Student: What is the target?

Tutor: An acyltransferase from Cyanobacteriota, or possibly one domain of it. The site spans a helix face, neighbouring strands and a partly acidic stretch near the C-terminus.

Student: Here is the target: MRYQISCPGLPLAVYREVAAHLRQVTGVKADLLPQTSQQFDYNQSQVGGLWIEYGETADKVERERVKQILSYYQNRYGAWEEDTSDGEPQLT

And the starting binder, a nanobody numbered sequentially along its chain: QVQLQESGGGLVQAGGSLRLSCAASGSIDLGYITTWYRQAPGKQREWVATMRSLGTIYYASSVEGRFTLSRDNAKNTVYLQMNSLKPEDTAVYYCNLRLLGEDYWGQGTQVTVSS

The predicted pose of the binder on its target:
Amino acid sequence: MRYQISCPGLPLAVYREVAAHLRQVTGVKADLLPQTSQQFDYNQSQVGGLWIEYGETADKVERERVKQILSYYQNRYGAWEEDTSDGEPQLT
Amino acid sequence: QVQLQESGGGLVQAGGSLRLSCAASGSIDLGYITTWYRQAPGKQREWVATMRSLGTIYYASSVEGRFTLSRDNAKNTVYLQMNSLKPEDTAVYYCNLRLLGEDYWGQGTQVTVSS
């Protein structure tokens, strides 16, 4: 399961820094959400984000560490917004 | 660990109003997605409204224009103002908070709208 998050206006360099910190947590995978080459408009530069995936060795302690990392960047740069397909409210 | 308590339900006549509260306590460092659901006996749970962590709000078409979500950050509480209530709104209303695959649910609050 991959969880997708974004922070409006967050620079690409900061996204890379966040992803690097998240990857240091045992059992955690993370990377930037890619942009296609056909989306080189203003909105594409602001649609960036990252995904987080918990492996079997990432239990409660590791998940808490992930939240601490995200909270640190939230305090510096602004709030995170999670995009989740299985929680989408407009589904029938 | 986050704990939720819904309140504000009750019995009301059709055309009346109620305000439901979803009060959260515990460690709330990151923004949560807050969602109200409702479930009448013998029916599937129905989505009512969602507030995303940055404040964008979505309503089910059956309640849009009658129900209003709002948030009081000082009290860590999300409100569902329900106006122009109909008998069809009768259900147990549940508040959900979601963050990174973690869901927190309250026990629900009963809303009964009599004709």

Tutor: All structures and outcomes here are computed predictions about the interface, not measurements. We compare each design with the parent, the best so far, initially this nanobody.

Student: What do L30E, R52N and Y104Q do to it?

Tutor: Predicted affinity is far lower. In the parent, CDR1's L30 lies against target K67, L70, S71 and Q74, CDR2's R52 forms a salt bridge with target E81, and CDR3's Y104 grazes K67. The variant cannot be placed reliably, and no change can be singled out.

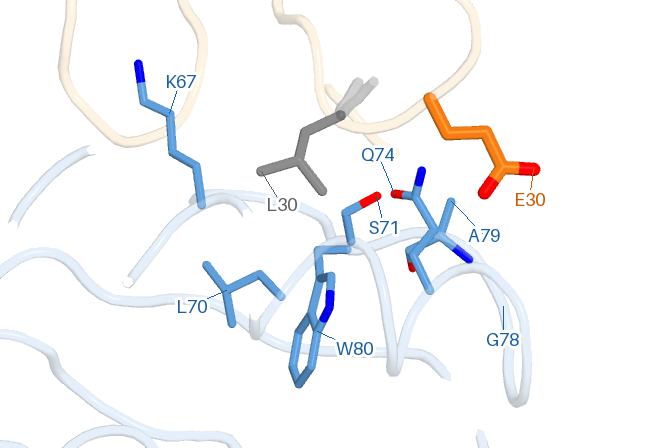
L30E laid onto the parent's pose near target K67, L70 and Q74, with the old side chain gray, the new orange and target residues blue. In every panel, a dashed line is a polar contact in that particular model; only those that persist from model to model count as bonds in the text.

Student: And R52G alone?

Tutor: It is expected to hurt badly, leaving no dependable pose. Besides pairing with target E81, the arginine hydrogen-bonds to the backbone of E82. Glycine has neither its charge nor its reach, which probably matters on this acidic stretch.

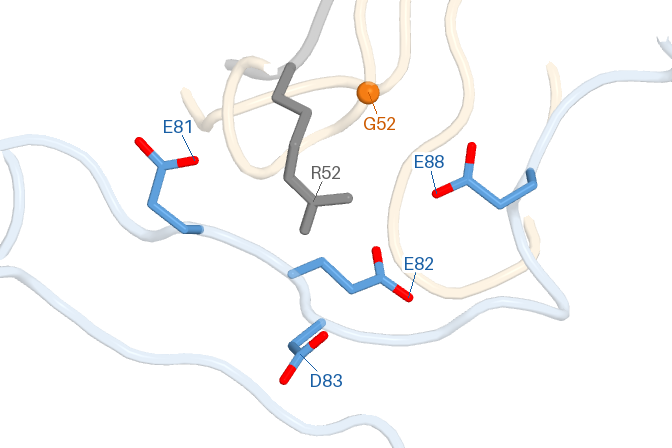
R52G with target E81, E82 and D83.

Student: What about L54T, L100I and G101N?

Tutor: They are predicted to be very harmful. CDR2's L54 rests on target P8, A79 and E81. In CDR3, L100 touches target Y3 and bonds through its backbone to E82, while G101 skims both. The new pose is uncertain, though branching close to the backbone may fit these leucine sites poorly.

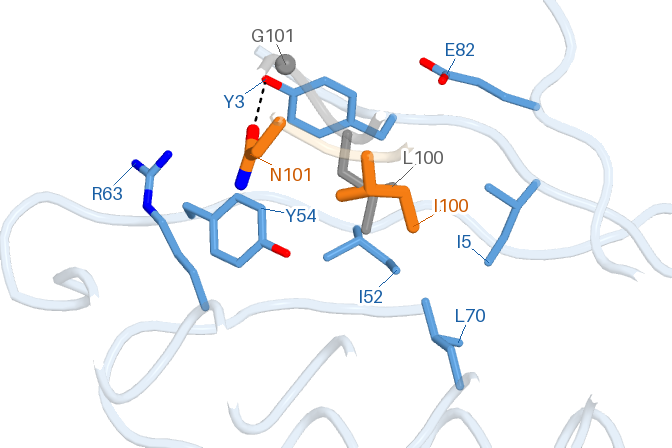
L100I and G101N with target Y3, I5 and E82.

Student: How does L100P fare?

Tutor: Predicted affinity drops sharply, with no trustworthy pose. Proline lacks a backbone NH and constrains the loop, so it may disrupt the bond to target E82 as well as the contact with Y3.

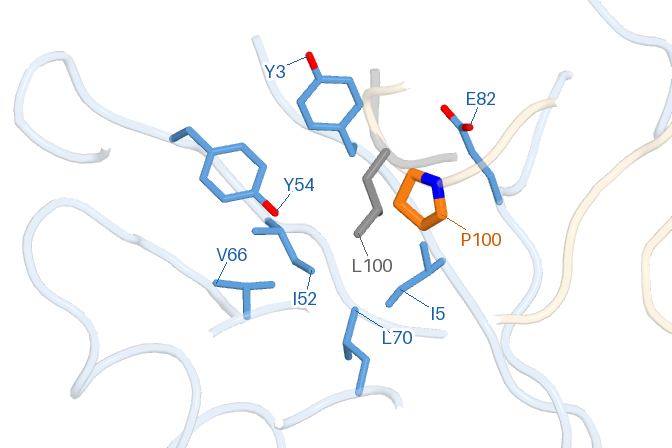
L100P with target Y3, L70 and E82.

Student: Suppose we take D29A, L54F and R98S.

Tutor: That is expected to hurt greatly. The parent's D29, in CDR1, bonds through its backbone to target Q74, and R98, in CDR3, brushes E82 and T84. Phenylalanine might crowd L54's spot beside target P8, but without a reliable pose the cause stays open.

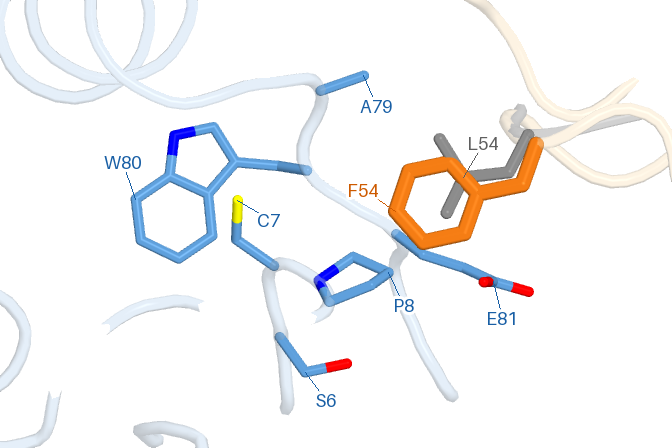
L54F laid onto the parent's pose near target P8, A79 and E81.

Student: And L100H?

Tutor: It is predicted to be very harmful, and the placement becomes unclear. Leucine offers target Y3 a nonpolar surface, which histidine's polar ring may replace poorly.

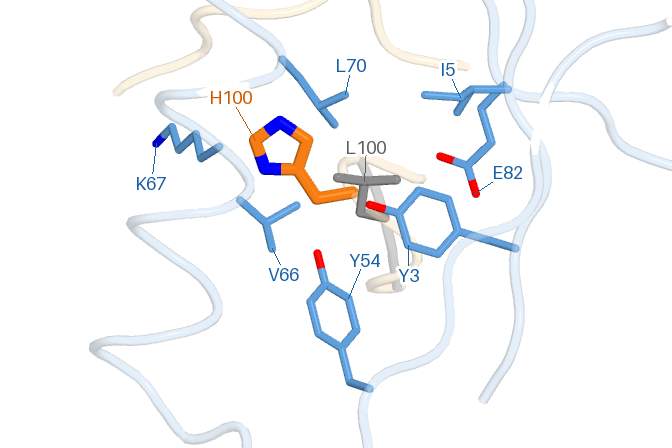
L100H with target Y3, I5 and L70.

Student: What happens with L30R?

Tutor: Much lower predicted affinity, and no settled pose. Trading the leucine against target L70 for a positive charge near K67 plausibly costs hydrophobic contact and adds repulsion.

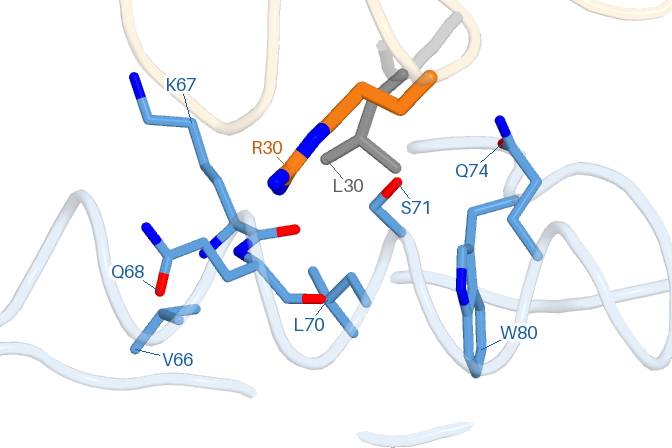
L30R laid onto the parent's pose near target K67, L70 and S71.

Student: How about D29T, L99R and L100R?

Tutor: They are expected to hurt severely. D29 bonds to target Q74, CDR3's L99 lightly touches K67 and E82, and L100 meets Y3. The new contacts are unknown, but arginines may be unwelcome near that lysine and aromatic ring.

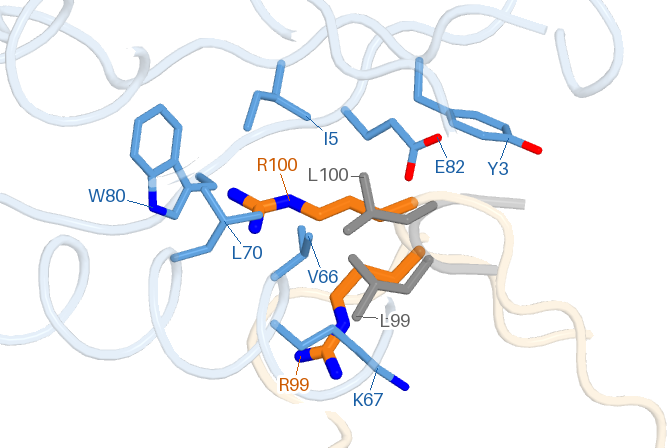
L100R and L99R laid onto the parent's pose near target Y3, K67 and E82.

Student: And S53P, L54A and G101N?

Tutor: Predicted affinity is lower, with the pose unresolved. CDR2's S53 hydrogen-bonds to the backbone of target W80, and proline has no donor to offer. Alanine would cover less of P8 and A79 than L54 does, and asparagine adds bulk near Y3. Any of these could contribute.

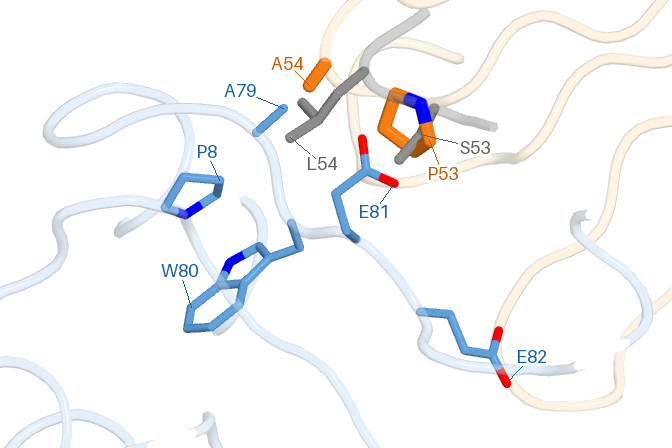
S53P and L54A with target P8, A79 and W80.

Student: What do D29L, I33R and E102L do?

Tutor: They are predicted to be harmful, and the binder shifts. L29 takes over L30's contacts with target K67, L70 and S71, while L30 moves toward Q74 and A79. CDR1's residue 33, formerly skimming E82 and T84, now forms a salt bridge with D86. CDR3's residue 102 loses its salt bridge with K67 and leans on R63 and E64. The gains apparently fail to repay the losses.

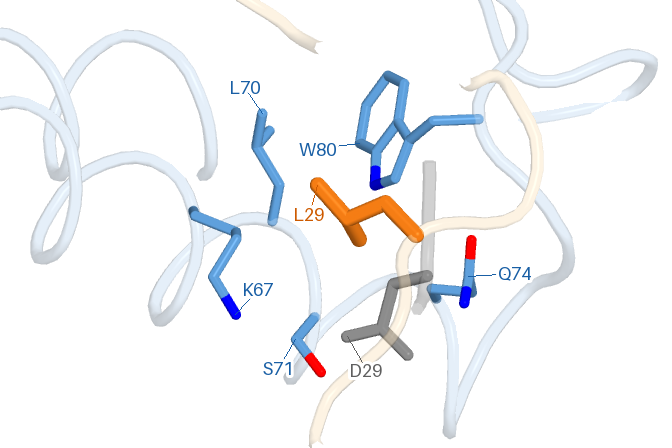
D29L with target K67, L70 and S71, the old binder laid onto the new pose.

Student: What about D103F?

Tutor: It is expected to help, and this design becomes the parent. The CDR3 aspartate has no stable target contact, and phenylalanine only grazes Q90 and T92, too little to explain the gain. Removing a negative charge near an acidic target may contribute.

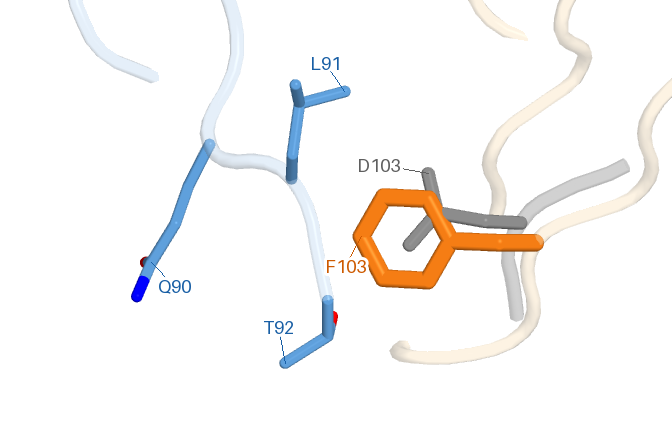
D103F with target Q90, L91 and T92.

Student: And I33D on that parent?

Tutor: Predicted affinity falls a long way. I33 now rests against target T84, whereas aspartate makes no lasting contact, and binder R52 loses the hydrogen bond it has to T84 in this parent. Nearby target acids probably repel the new charge.

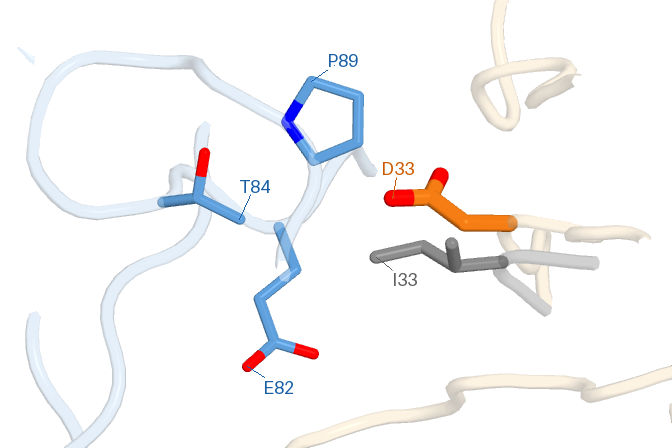
I33D with target E82, T84 and P89.

Student: How do T35W, R52H and R98F fare?

Tutor: They are predicted to be highly harmful, with no credible pose. CDR1's T35 has no steady contact, but in this parent R52 forms salt bridges with target E81 and D83, and R98 with E82. Losing both positive charges is a likely cause, though tryptophan's bulk could also matter.

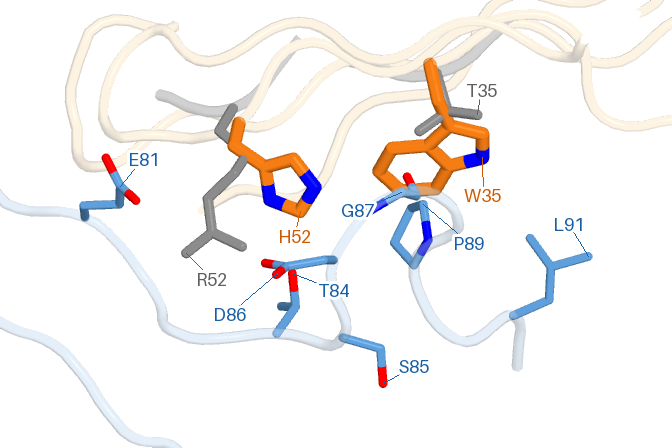
R52H and T35W laid onto the parent's pose near target E81, T84 and P89.

Student: And D29L, T35F and R98H?

Tutor: Expect them to hurt a great deal. L29 only brushes target S71 and Q74, without the earlier backbone bond, and residue 35 still finds no partner. H98 gives up the arginine's hold on E82 and T84, and binder R52 no longer lies closely against E81. The grip seems to loosen on both helix and loop.

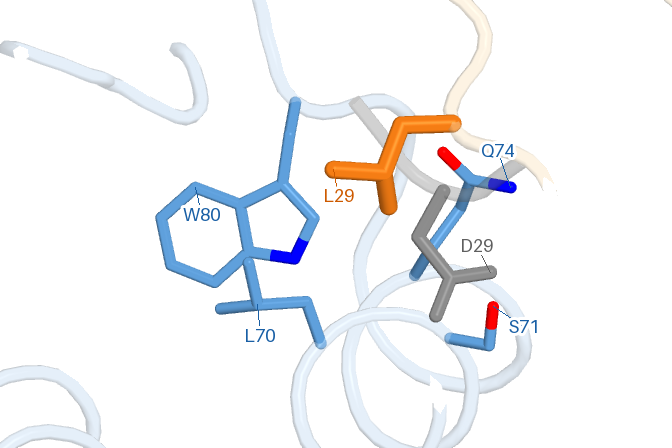
D29L with target S71 and Q74, the old binder laid onto the new pose.

Student: What about G31R, L99Y and L100F?

Tutor: Predicted affinity is higher, so all three pass into the parent. CDR1's residue 31 goes from skimming target Q74 to lying on A79, and Y99 makes firmer contact with K67. F100 extends beyond Y3 to I5, L70 and W80, keeping its backbone bond to E82 and adding bonds to target Y3 and Y54. Binder R98 gains a bond to D83's backbone, while S53 trades its W80 bond for contact with E81. A large nonpolar ring plausibly suits this hydrophobic patch, but the credit belongs to the set.

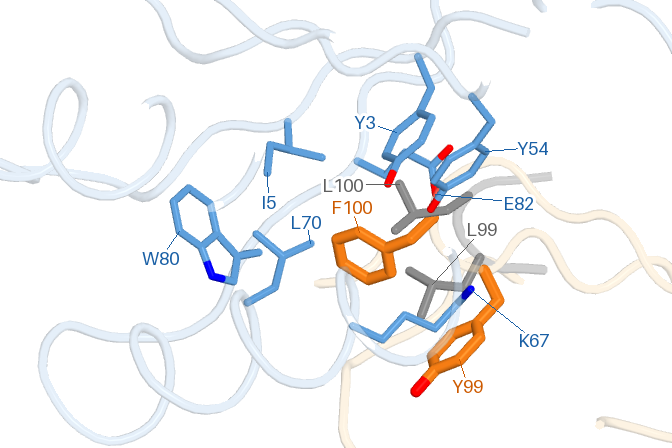
L100F and L99Y with target Y3, I5, K67, L70 and W80.

Student: And I33L, L54K and Y99F?

Tutor: The combination is predicted to be very harmful. The parent has I33 against target E82 and T84, L54 against P8, A79 and E81, and Y99 against K67. Lysine may suit P8 and A79 poorly, but the variant's pose is too uncertain to tell.

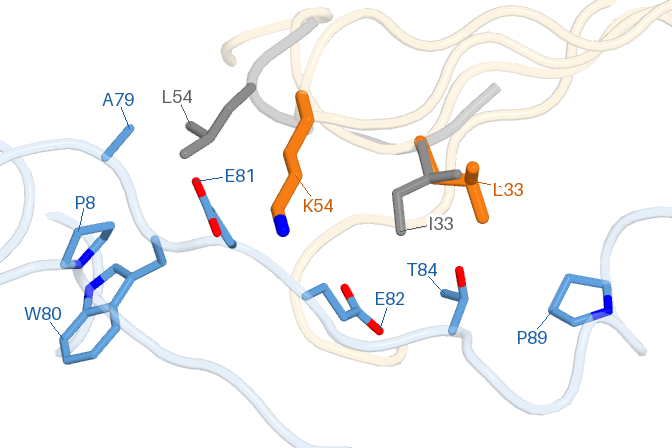
L54K and I33L with target P8, A79, E81 and T84.

Student: What do L30G, R52D and N96H do?

Tutor: They lower predicted affinity greatly and leave no convincing pose. Glycine removes the side chain against the target helix, and aspartate puts a negative charge where R52 pairs with E81. Both look costly, while CDR3's N96 has no steady contact to lose.

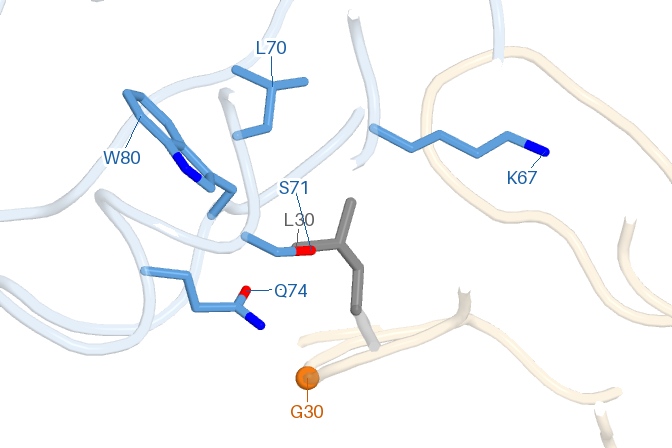
L30G with target K67, L70, S71 and Q74.

Student: Which design is best overall?

Tutor: The one carrying G31R, L99Y, L100F and D103F: QVQLQESGGGLVQAGGSLRLSCAASGSIDLRYITTWYRQAPGKQREWVATMRSLGTIYYASSVEGRFTLSRDNAKNTVYLQMNSLKPEDTAVYYCNLRYFGEFYWGQGTQVTVSS

Its predicted affinity is far higher than the start's, and its interface is modelled with confidence.

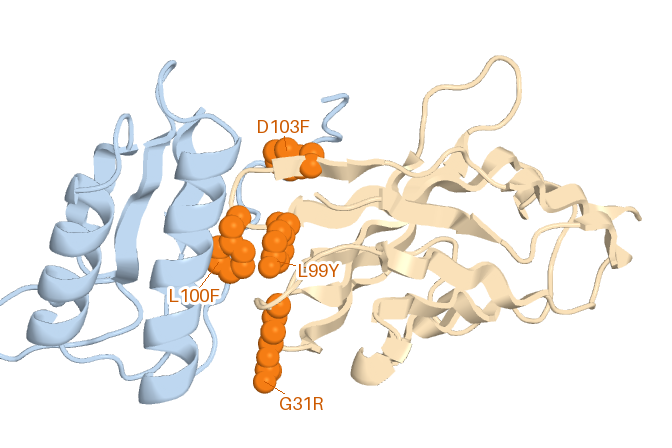
The final complex, target pale blue and binder pale orange, with side chains that differ from the start as orange spheres.

Student: So what does this target want from a binder?

Tutor: The predictions favor nonpolar side chains on its hydrophobic patches: F100 against target Y3, I5, L70 and W80, L30 on the helix, and L54 beside P8 and A79. They favor arginines at binder 52 and 98 facing the acidic loop, with nonpolar I33 on T84. In the best model, binder E102 pairs with target R63 and K67, Y99 lies on K67, and F103 and framework W105 meet Q90.

They argue against stripping R52, putting arginine at 30 or aspartate at 33, and using proline or histidine at 100. The case for L54, R98, Y99, E102 and F100 itself is less direct, since it rests on contacts and on changes made in groups.